The surface this binder covers is a patch of neighbouring beta strands, bordered by loops and a short stretch of helix. It belongs to a Seven-in-absentia protein TRAF-like domain-containing protein from flowering plants (Mesangiospermae), and the sequence here may be just one domain of it. The binder is a nanobody (VHH) of 115 residues.

Target sequence: MVFNCFGRQFCLHFEAFQLGMAPSYMAFLRFMGDDNEAKKFSYSLEVGGNGRKLIWQGIPRSIRDGHRKVRDSQDGAGLIIQRSLALYFSGGYRQELKLRVTGRILKEE

Starting nanobody: QLQLVESGGGLVQAGGSMRLSCAASRNIVNYRVGWHRQAPGKQRELVAKIVGGSTAYADSVKGRFTISRDNTKNTVYLQMNSLKVEDTAVYYCAASSFSSQTRYWGQGTQVTVSS

Co-folded model of the target and the binder:
Amino acid sequence: MVFNCFGRQFCLHFEAFQLGMAPSYMAFLRFMGDDNEAKKFSYSLEVGGNGRKLIWQGIPRSIRDGHRKVRDSQDGAGLIIQRSLALYFSGGYRQELKLRVTGRILKEE
Amino acid sequence: QLQLVESGGGLVQAGGSMRLSCAASRNIVNYRVGWHRQAPGKQRELVAKIVGGSTAYADSVKGRFTISRDNTKNTVYLQMNSLKVEDTAVYYCAASSFSSQTRYWGQGTQVTVSS
């Protein structure tokens, strides 16, 4: 999903993966431009339901960063949600995963 | 009101290392924190930034400098290795929250790299 703000484009990624034995999702923002410009921005992501929420804050990664080292090397790559918690946020009884991810993008200057 | 105090600057030989500290007057977990520097006659430039679990660096310091945070001490660090004469500058800490447009600055700490 692509977002326009500050005259620039950002892409929200939502990807499934295994965290050990736990099926999980990761949400993170990429910036459609180079690294030097990406570091002028910051963002937060929030997901929640049933009286609970998770918040992640970070710096968007440039889309030109072809290396996936952030996801591979560090728990700081994005908002990580175990599937069981994602289903809980979706109402607990649902067979469908329904998440509302909200966020804010800020320009530092 | 957030107050920031830099420390750890001084004189160091080229090739050496130095660690700067930015102590905050209160909890900074939800703050975006950056180190900036200004050499004489030049404009202030971003050196390193830490936001949540993400870090970013100026190209000129990548691989040599590391920003980190200790939330139990309300302190952000800049580890500077393999220092060059061109790293000579006043280093400033800056912070702002996601809910505020206000940016807070420290007074700065001088770093001088001699050959």

Every structure here is predicted, and every statement about binding is inferred from those structures, with nothing measured. Residues are numbered sequentially along each chain, not by an antibody scheme. Each variant makes one change to the template, meaning the best nanobody so far, and is compared with it.

Q: What happens with R32G, which removes an arginine side chain from CDR1?

A: Predicted affinity increases, and this variant becomes the template. R32 lies against target S42 and forms a salt bridge with target E108, whereas glycine makes no lasting contact. Binder S54 loses a hydrogen bond to the backbone of target I59, but CDR3 engages more: the S99 backbone bonds to target R104, Q101 meets target L106, and R103 settles against target E108. The long, charged arginine may cost more in overall fit than its salt bridge repays.

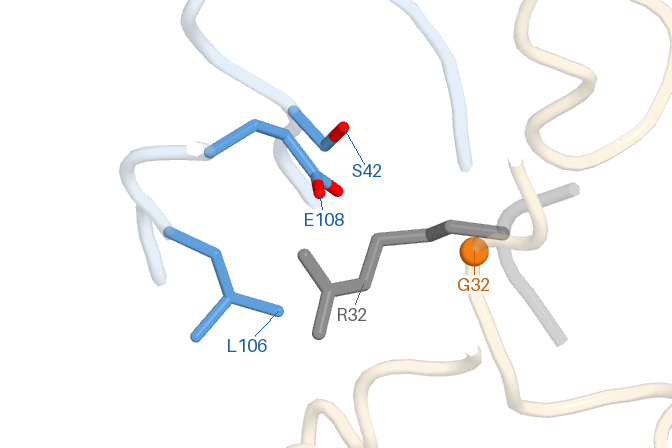
R32G with target S42, L106 and E108, showing the old side chain in gray, the new residue in orange and the target's residues in blue. In every panel, a dashed line is a polar contact in that particular model; the discussion ignores those that don't recur across predictions.

Q: Does it matter if V29A shortens a valine in CDR1?

A: Predicted affinity stays about level, so the template keeps V29. Valine and alanine both only graze target Q57, leaving little contact to lose.

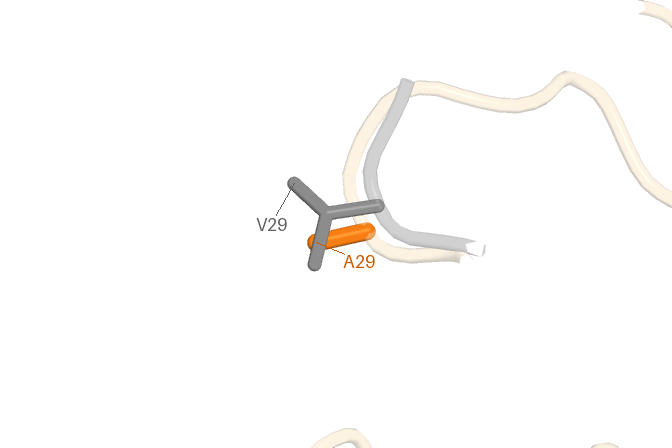
V29A, with no target residue near enough to draw.

Q: How does V51E, an acid in place of a CDR2 valine, fare?

A: This variant is expected to be a much weaker binder and is dropped. V51 nestles against target S42, Q57, G58 and I59, while the glutamate variant cannot be placed reliably on the target. A likely reason is that a longer, charged side chain would have to shed water in a spot with no positive partner.

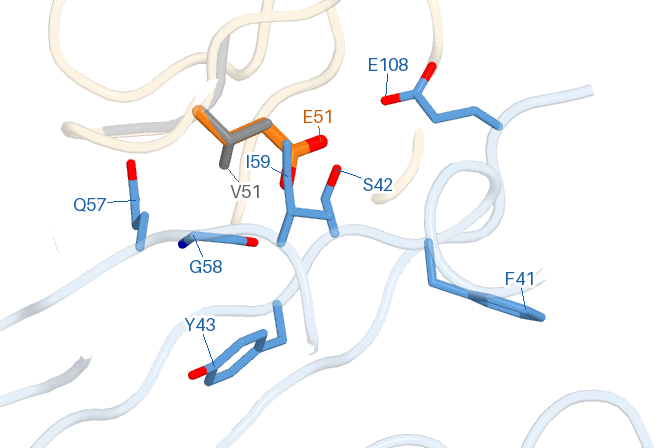
V51E laid onto the template's pose, with target F41, S42, Y43, Q57, G58, I59 and E108.

Q: What about a positive charge in CDR1, with V29K?

A: The change is computed to be neutral, and the template stands. Like valine, lysine scarcely reaches target Q57. Tolerance of both a small residue and a long, charged one suggests a position on the fringe of the interface.

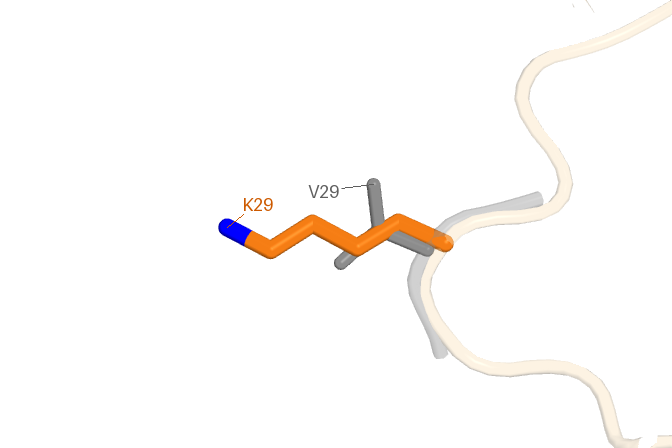
V29K, with no target residue within drawing range.

Q: V51I adds a single carbon to the CDR2 valine. What follows?

A: The variant is predicted to bind more weakly, so V51 stays. Isoleucine touches the same target residues, S42, Q57, G58 and I59. In CDR3, however, the S99 backbone loses its hydrogen bond to target R104, and F98 comes to rest against that residue. The extra bulk may nudge the binder out of an already snug fit.

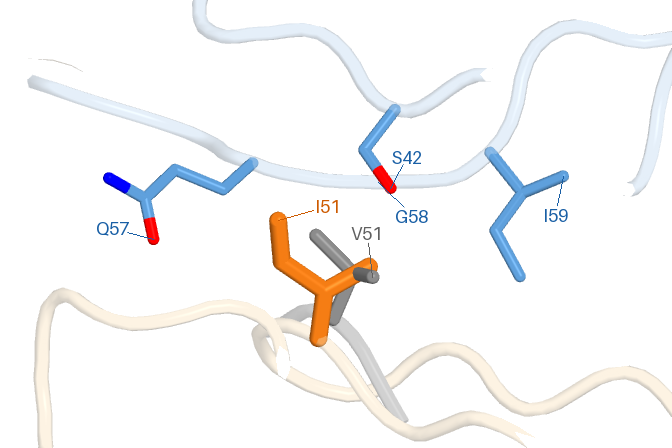
V51I with target S42, Q57, G58 and I59.

Q: What does S54R, a long cation in place of a CDR2 serine, do?

A: It is expected neither to help nor to hurt, and it is not kept. Serine sits against target G58 and I59. Arginine instead lies along target W56, G58 and G76 and hydrogen-bonds to the backbone of target D75. The new contacts may merely offset the lost one and the cost of ordering a flexible chain.

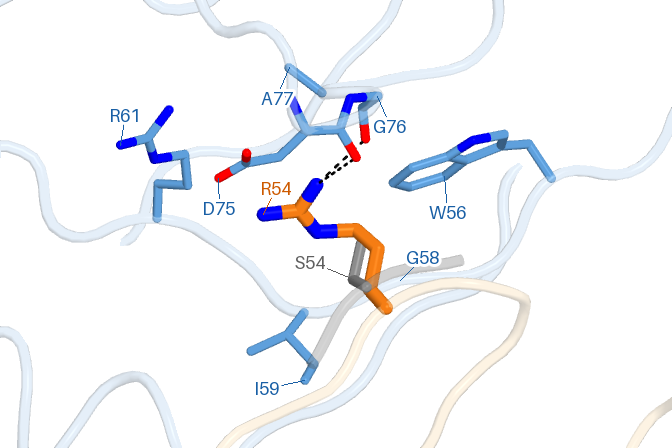
S54R with target W56, G58, I59, R61, D75, G76 and A77.

Q: And S54T, which keeps the hydroxyl and adds a methyl group?

A: Predicted binding is much the same, and the template retains serine. Threonine trades contact with target G58 and I59 for target W56 and G76. This position seems to have several comparable ways of meeting the surface.

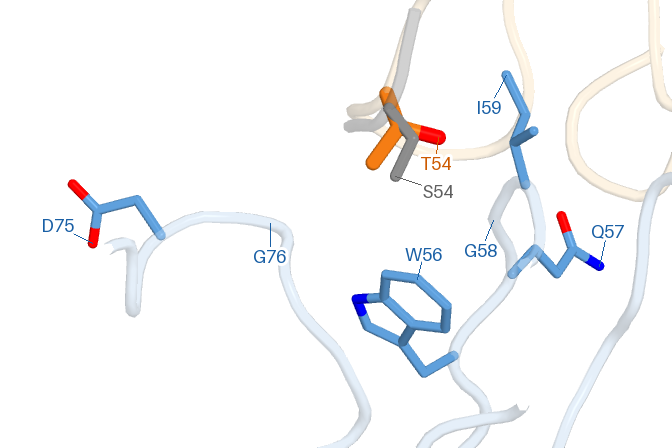
S54T with target W56, Q57, G58, I59, D75 and G76.

Q: In CDR3, what comes of swapping serine for methionine with S97M?

A: Predicted affinity decreases, and the change is left behind. S97 only brushes target L106, and methionine finds no stable partner. Elsewhere, binder A56 gains contact with target I59, and binder K62 gains a salt bridge with target D35. These contacts do not explain the decline.

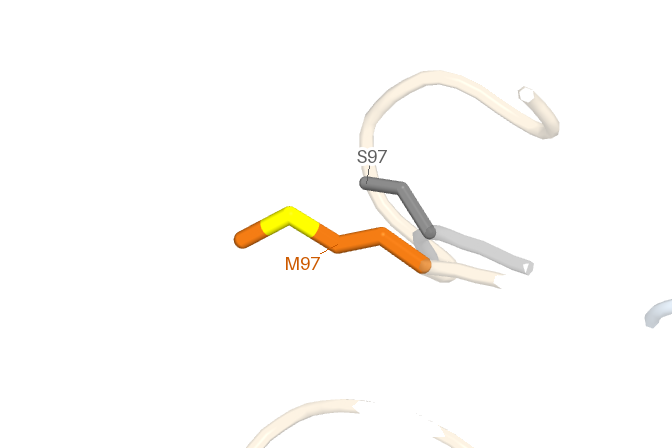
S97M, with no target residue close enough to appear.

Q: F98H exchanges one ring for another in CDR3. How does it compare?

A: The change is computed to be unfavorable, so F98 remains. Phenylalanine spreads across target S42, Y43, S44, Q57 and L106, and its backbone bonds to target R104. Histidine keeps all but the contact with target Q57 and adds hydrogen bonds to target S42 and the backbone of target Y43.

Binder N30 and S96 also gain bonds to target Q57 and E108 respectively, while binder K49 loses its bond to target S42. The larger, nonpolar ring appears to be worth more than the added hydrogen bonds, perhaps because those only replace bonds to water.

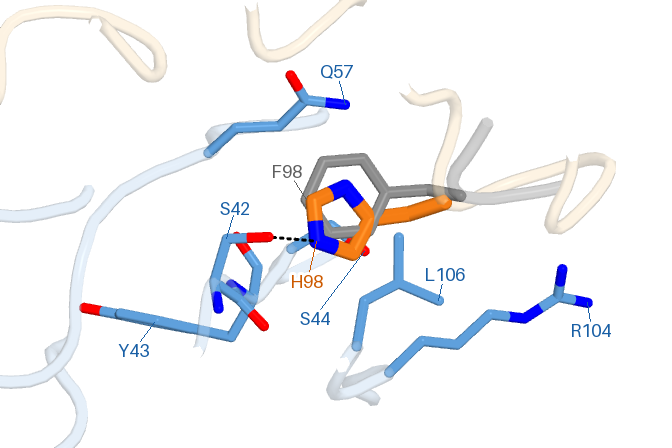
F98H with target S42, Y43, S44, Q57, R104 and L106.

Q: What if F98D puts a short acid there?

A: Predicted affinity decreases sharply, and the template is unchanged. No trustworthy bound arrangement emerges, so there are no new contacts to read. Aspartate presumably cannot cover the strand surface beneath the phenyl ring, and its charge would be costly to bury.

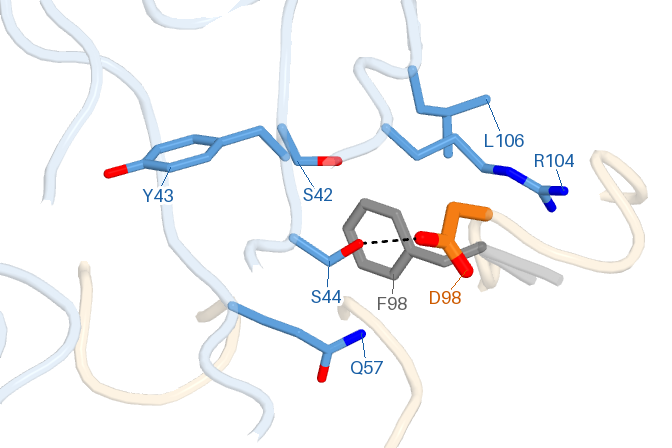
F98D with target S42, Y43, S44, Q57, R104 and L106.

Q: How does the longer acid of F98E behave?

A: It too is expected to hurt greatly and is discarded. The modelled complex is again uncertain. Although the positive target R104 is nearby, a negative charge with more reach apparently cannot replace a flat, hydrophobic face.

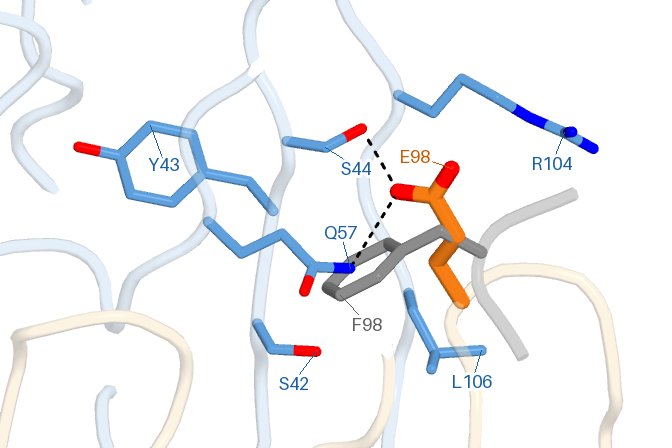
F98E with target S42, Y43, S44, Q57, R104 and L106.

Q: Back in CDR2, what is the effect of giving glycine a side chain with G52S?

A: The variant is expected to be a weaker binder, so G52 is retained. Glycine hardly meets target Q57, while serine presses against it. That added contact does not account for the result, though the loop may need glycine's small size or backbone freedom.

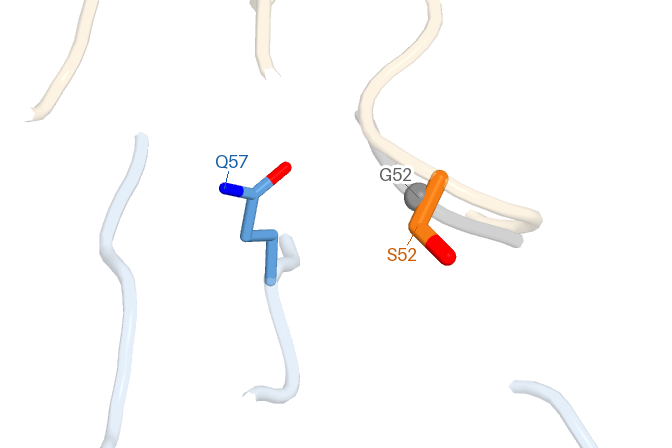
G52S with target Q57.

Q: Where does F98N, a neutral amide in CDR3, leave the design?

A: It is predicted to bind far more weakly and is set aside. Where phenylalanine gives a defined fit across the target's strands, asparagine yields no dependable placement. Since asparagine is uncharged, loss of the ring, more than charge, is the likeliest cause it shares with the two acids.

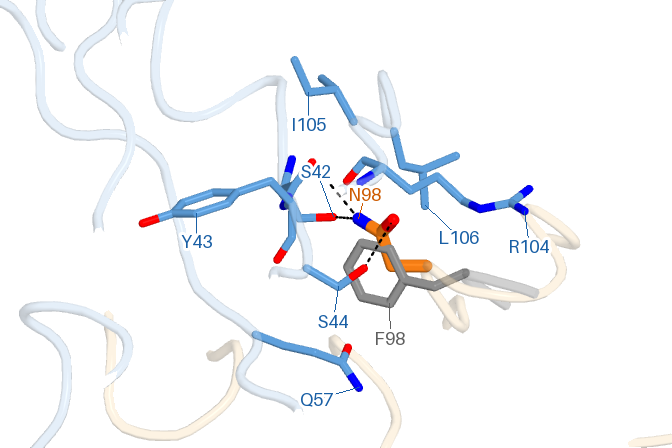
F98N with target S42, Y43, S44, Q57, R104, I105 and L106.

Q: What does an amide do in CDR2, with V51Q?

A: This change is expected to hurt, and valine stays. Glutamine keeps the contacts with target S42, Q57, G58 and I59 and adds hydrogen bonds to the first two. Binder G53 gains backbone bonds with target Q57 and G76, and binder S54 bonds to the backbone of target I59.

CDR3, meanwhile, loses the S99 bond to target R104 and the Q101 contact with target L106. As with isoleucine, a residue larger than valine seems to disturb the fit of another loop.

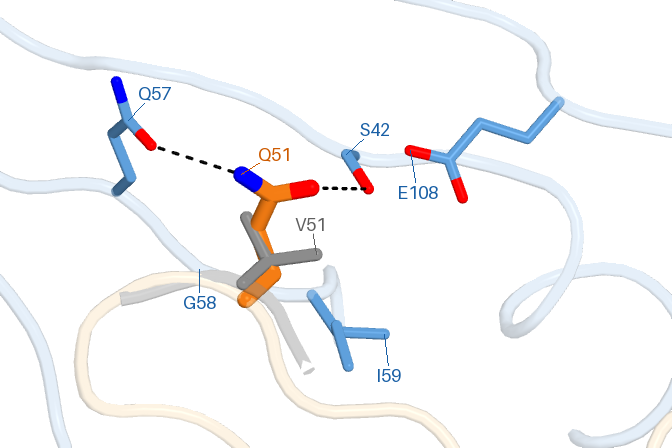
V51Q with target S42, Q57, G58, I59 and E108.

Q: G53A adds a methyl group to CDR2. What is the result?

A: Computed affinity hardly moves, and the template keeps glycine. G53 skims target Q57 and D75, and alanine skims only the former. There seems to be room for the methyl but little for it to do.

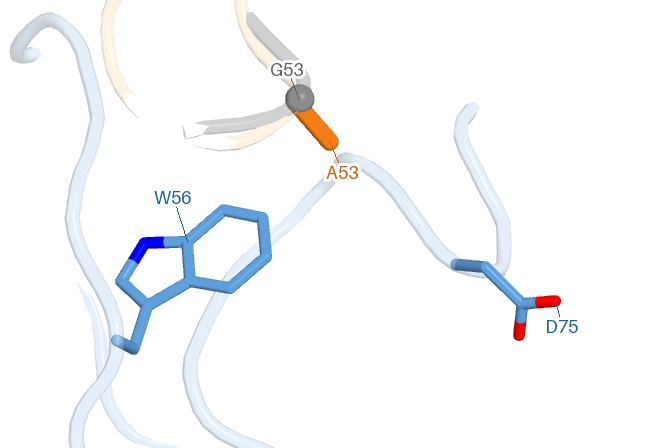
G53A with target W56 and D75.

Q: What happens when A58W places a bulky ring at the end of CDR2?

A: The variant is predicted to bind more tightly and becomes the template, now carrying R32G and A58W. Alanine falls almost short of target K39, whereas tryptophan rests against it. Framework L46 also gains contact with target E108, while framework D59 loses a salt bridge with target K39. An indole ring suits both the hydrocarbon stem and the positive tip of a lysine, which may help outweigh the lost ion pair.

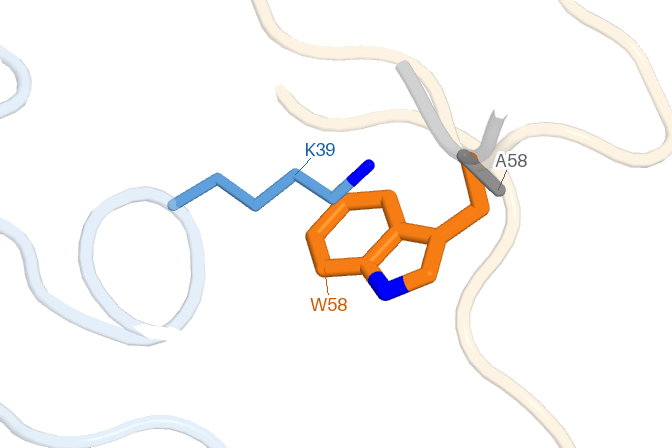
A58W with target K39.

Q: How does G32L, which brings a leucine into CDR1, turn out?

A: The change is computed to be favorable and joins A58W in the new template. Glycine has no persistent contact, but leucine fits against target S42 and L106. With glycine favored over arginine earlier and leucine over glycine now, the site appears to welcome a side chain that is moderate in size and nonpolar.

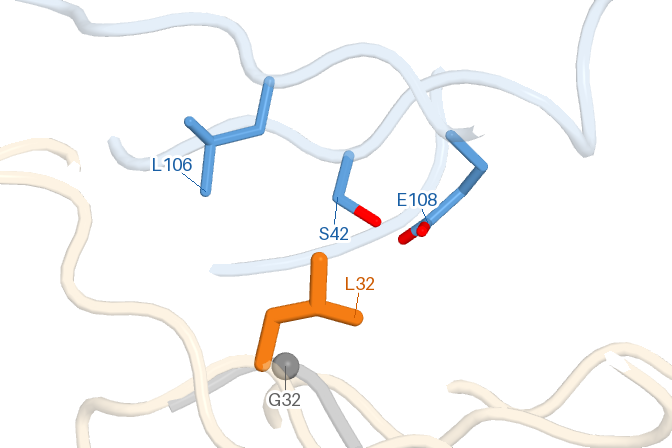
G32L with target S42, L106 and E108.

Q: What does R103G, the removal of an arginine side chain from CDR3, bring?

A: Predicted affinity decreases, so the template keeps R103. The arginine forms a salt bridge with target E108, and glycine has no steady contact to offer in its place. This ion pair probably contributes, although glycine may also loosen the loop.

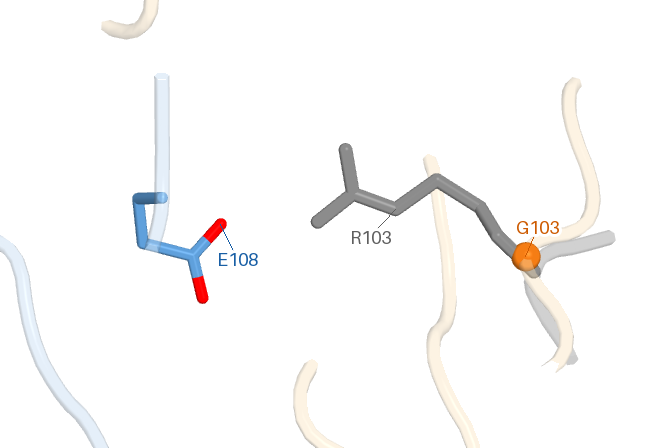
R103G with target E108.

The best design overall differs from the start by R32L, reached by way of glycine, and A58W. It is expected to be a much stronger binder than the starting nanobody, and its interface is predicted with confidence.

Final nanobody: QLQLVESGGGLVQAGGSMRLSCAASRNIVNYLVGWHRQAPGKQRELVAKIVGGSTAYWDSVKGRFTISRDNTKNTVYLQMNSLKVEDTAVYYCAASSFSSQTRYWGQGTQVTVSS

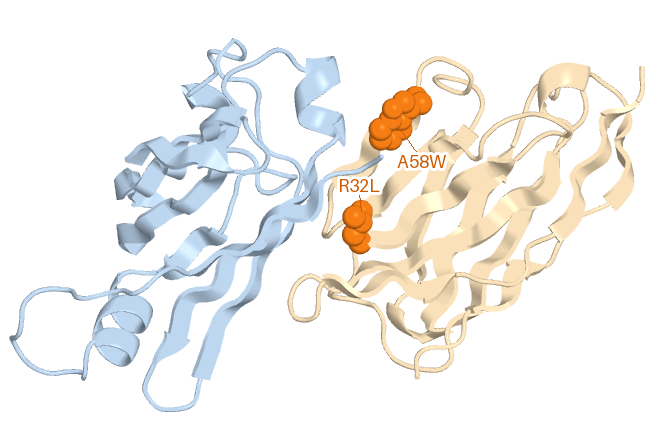
The whole final complex, with the target in pale blue, the binder in pale orange and the side chains that differ from the start as orange spheres.

Against this target, the predictions favor nonpolar side chains of well-matched size lying across the strands. On the binder, that means phenylalanine at 98 over target S42, Y43, S44, Q57, R104 and L106, valine at 51 against target S42, Q57, G58 and I59, and leucine at 32 against target S42 and L106. Around them, the predictions favor tryptophan at 58 beside target K39, glycine at 52, and arginine at 103 paired with target E108. Binder K49 also pairs with target E108 and bonds to target S42 and the backbone of target K39 and F41, though no variant tests it. Binder positions 29, 53 and 54 accept the changes tried with no predicted gain.

The predictions argue against polar or acidic replacements for binder F98, longer side chains at 51 (especially an acid), serine at 52, methionine at 97, arginine at 32 and loss of the arginine at 103. At positions 51 and 98, they favor a close hydrophobic fit even when a polar residue would make more hydrogen bonds.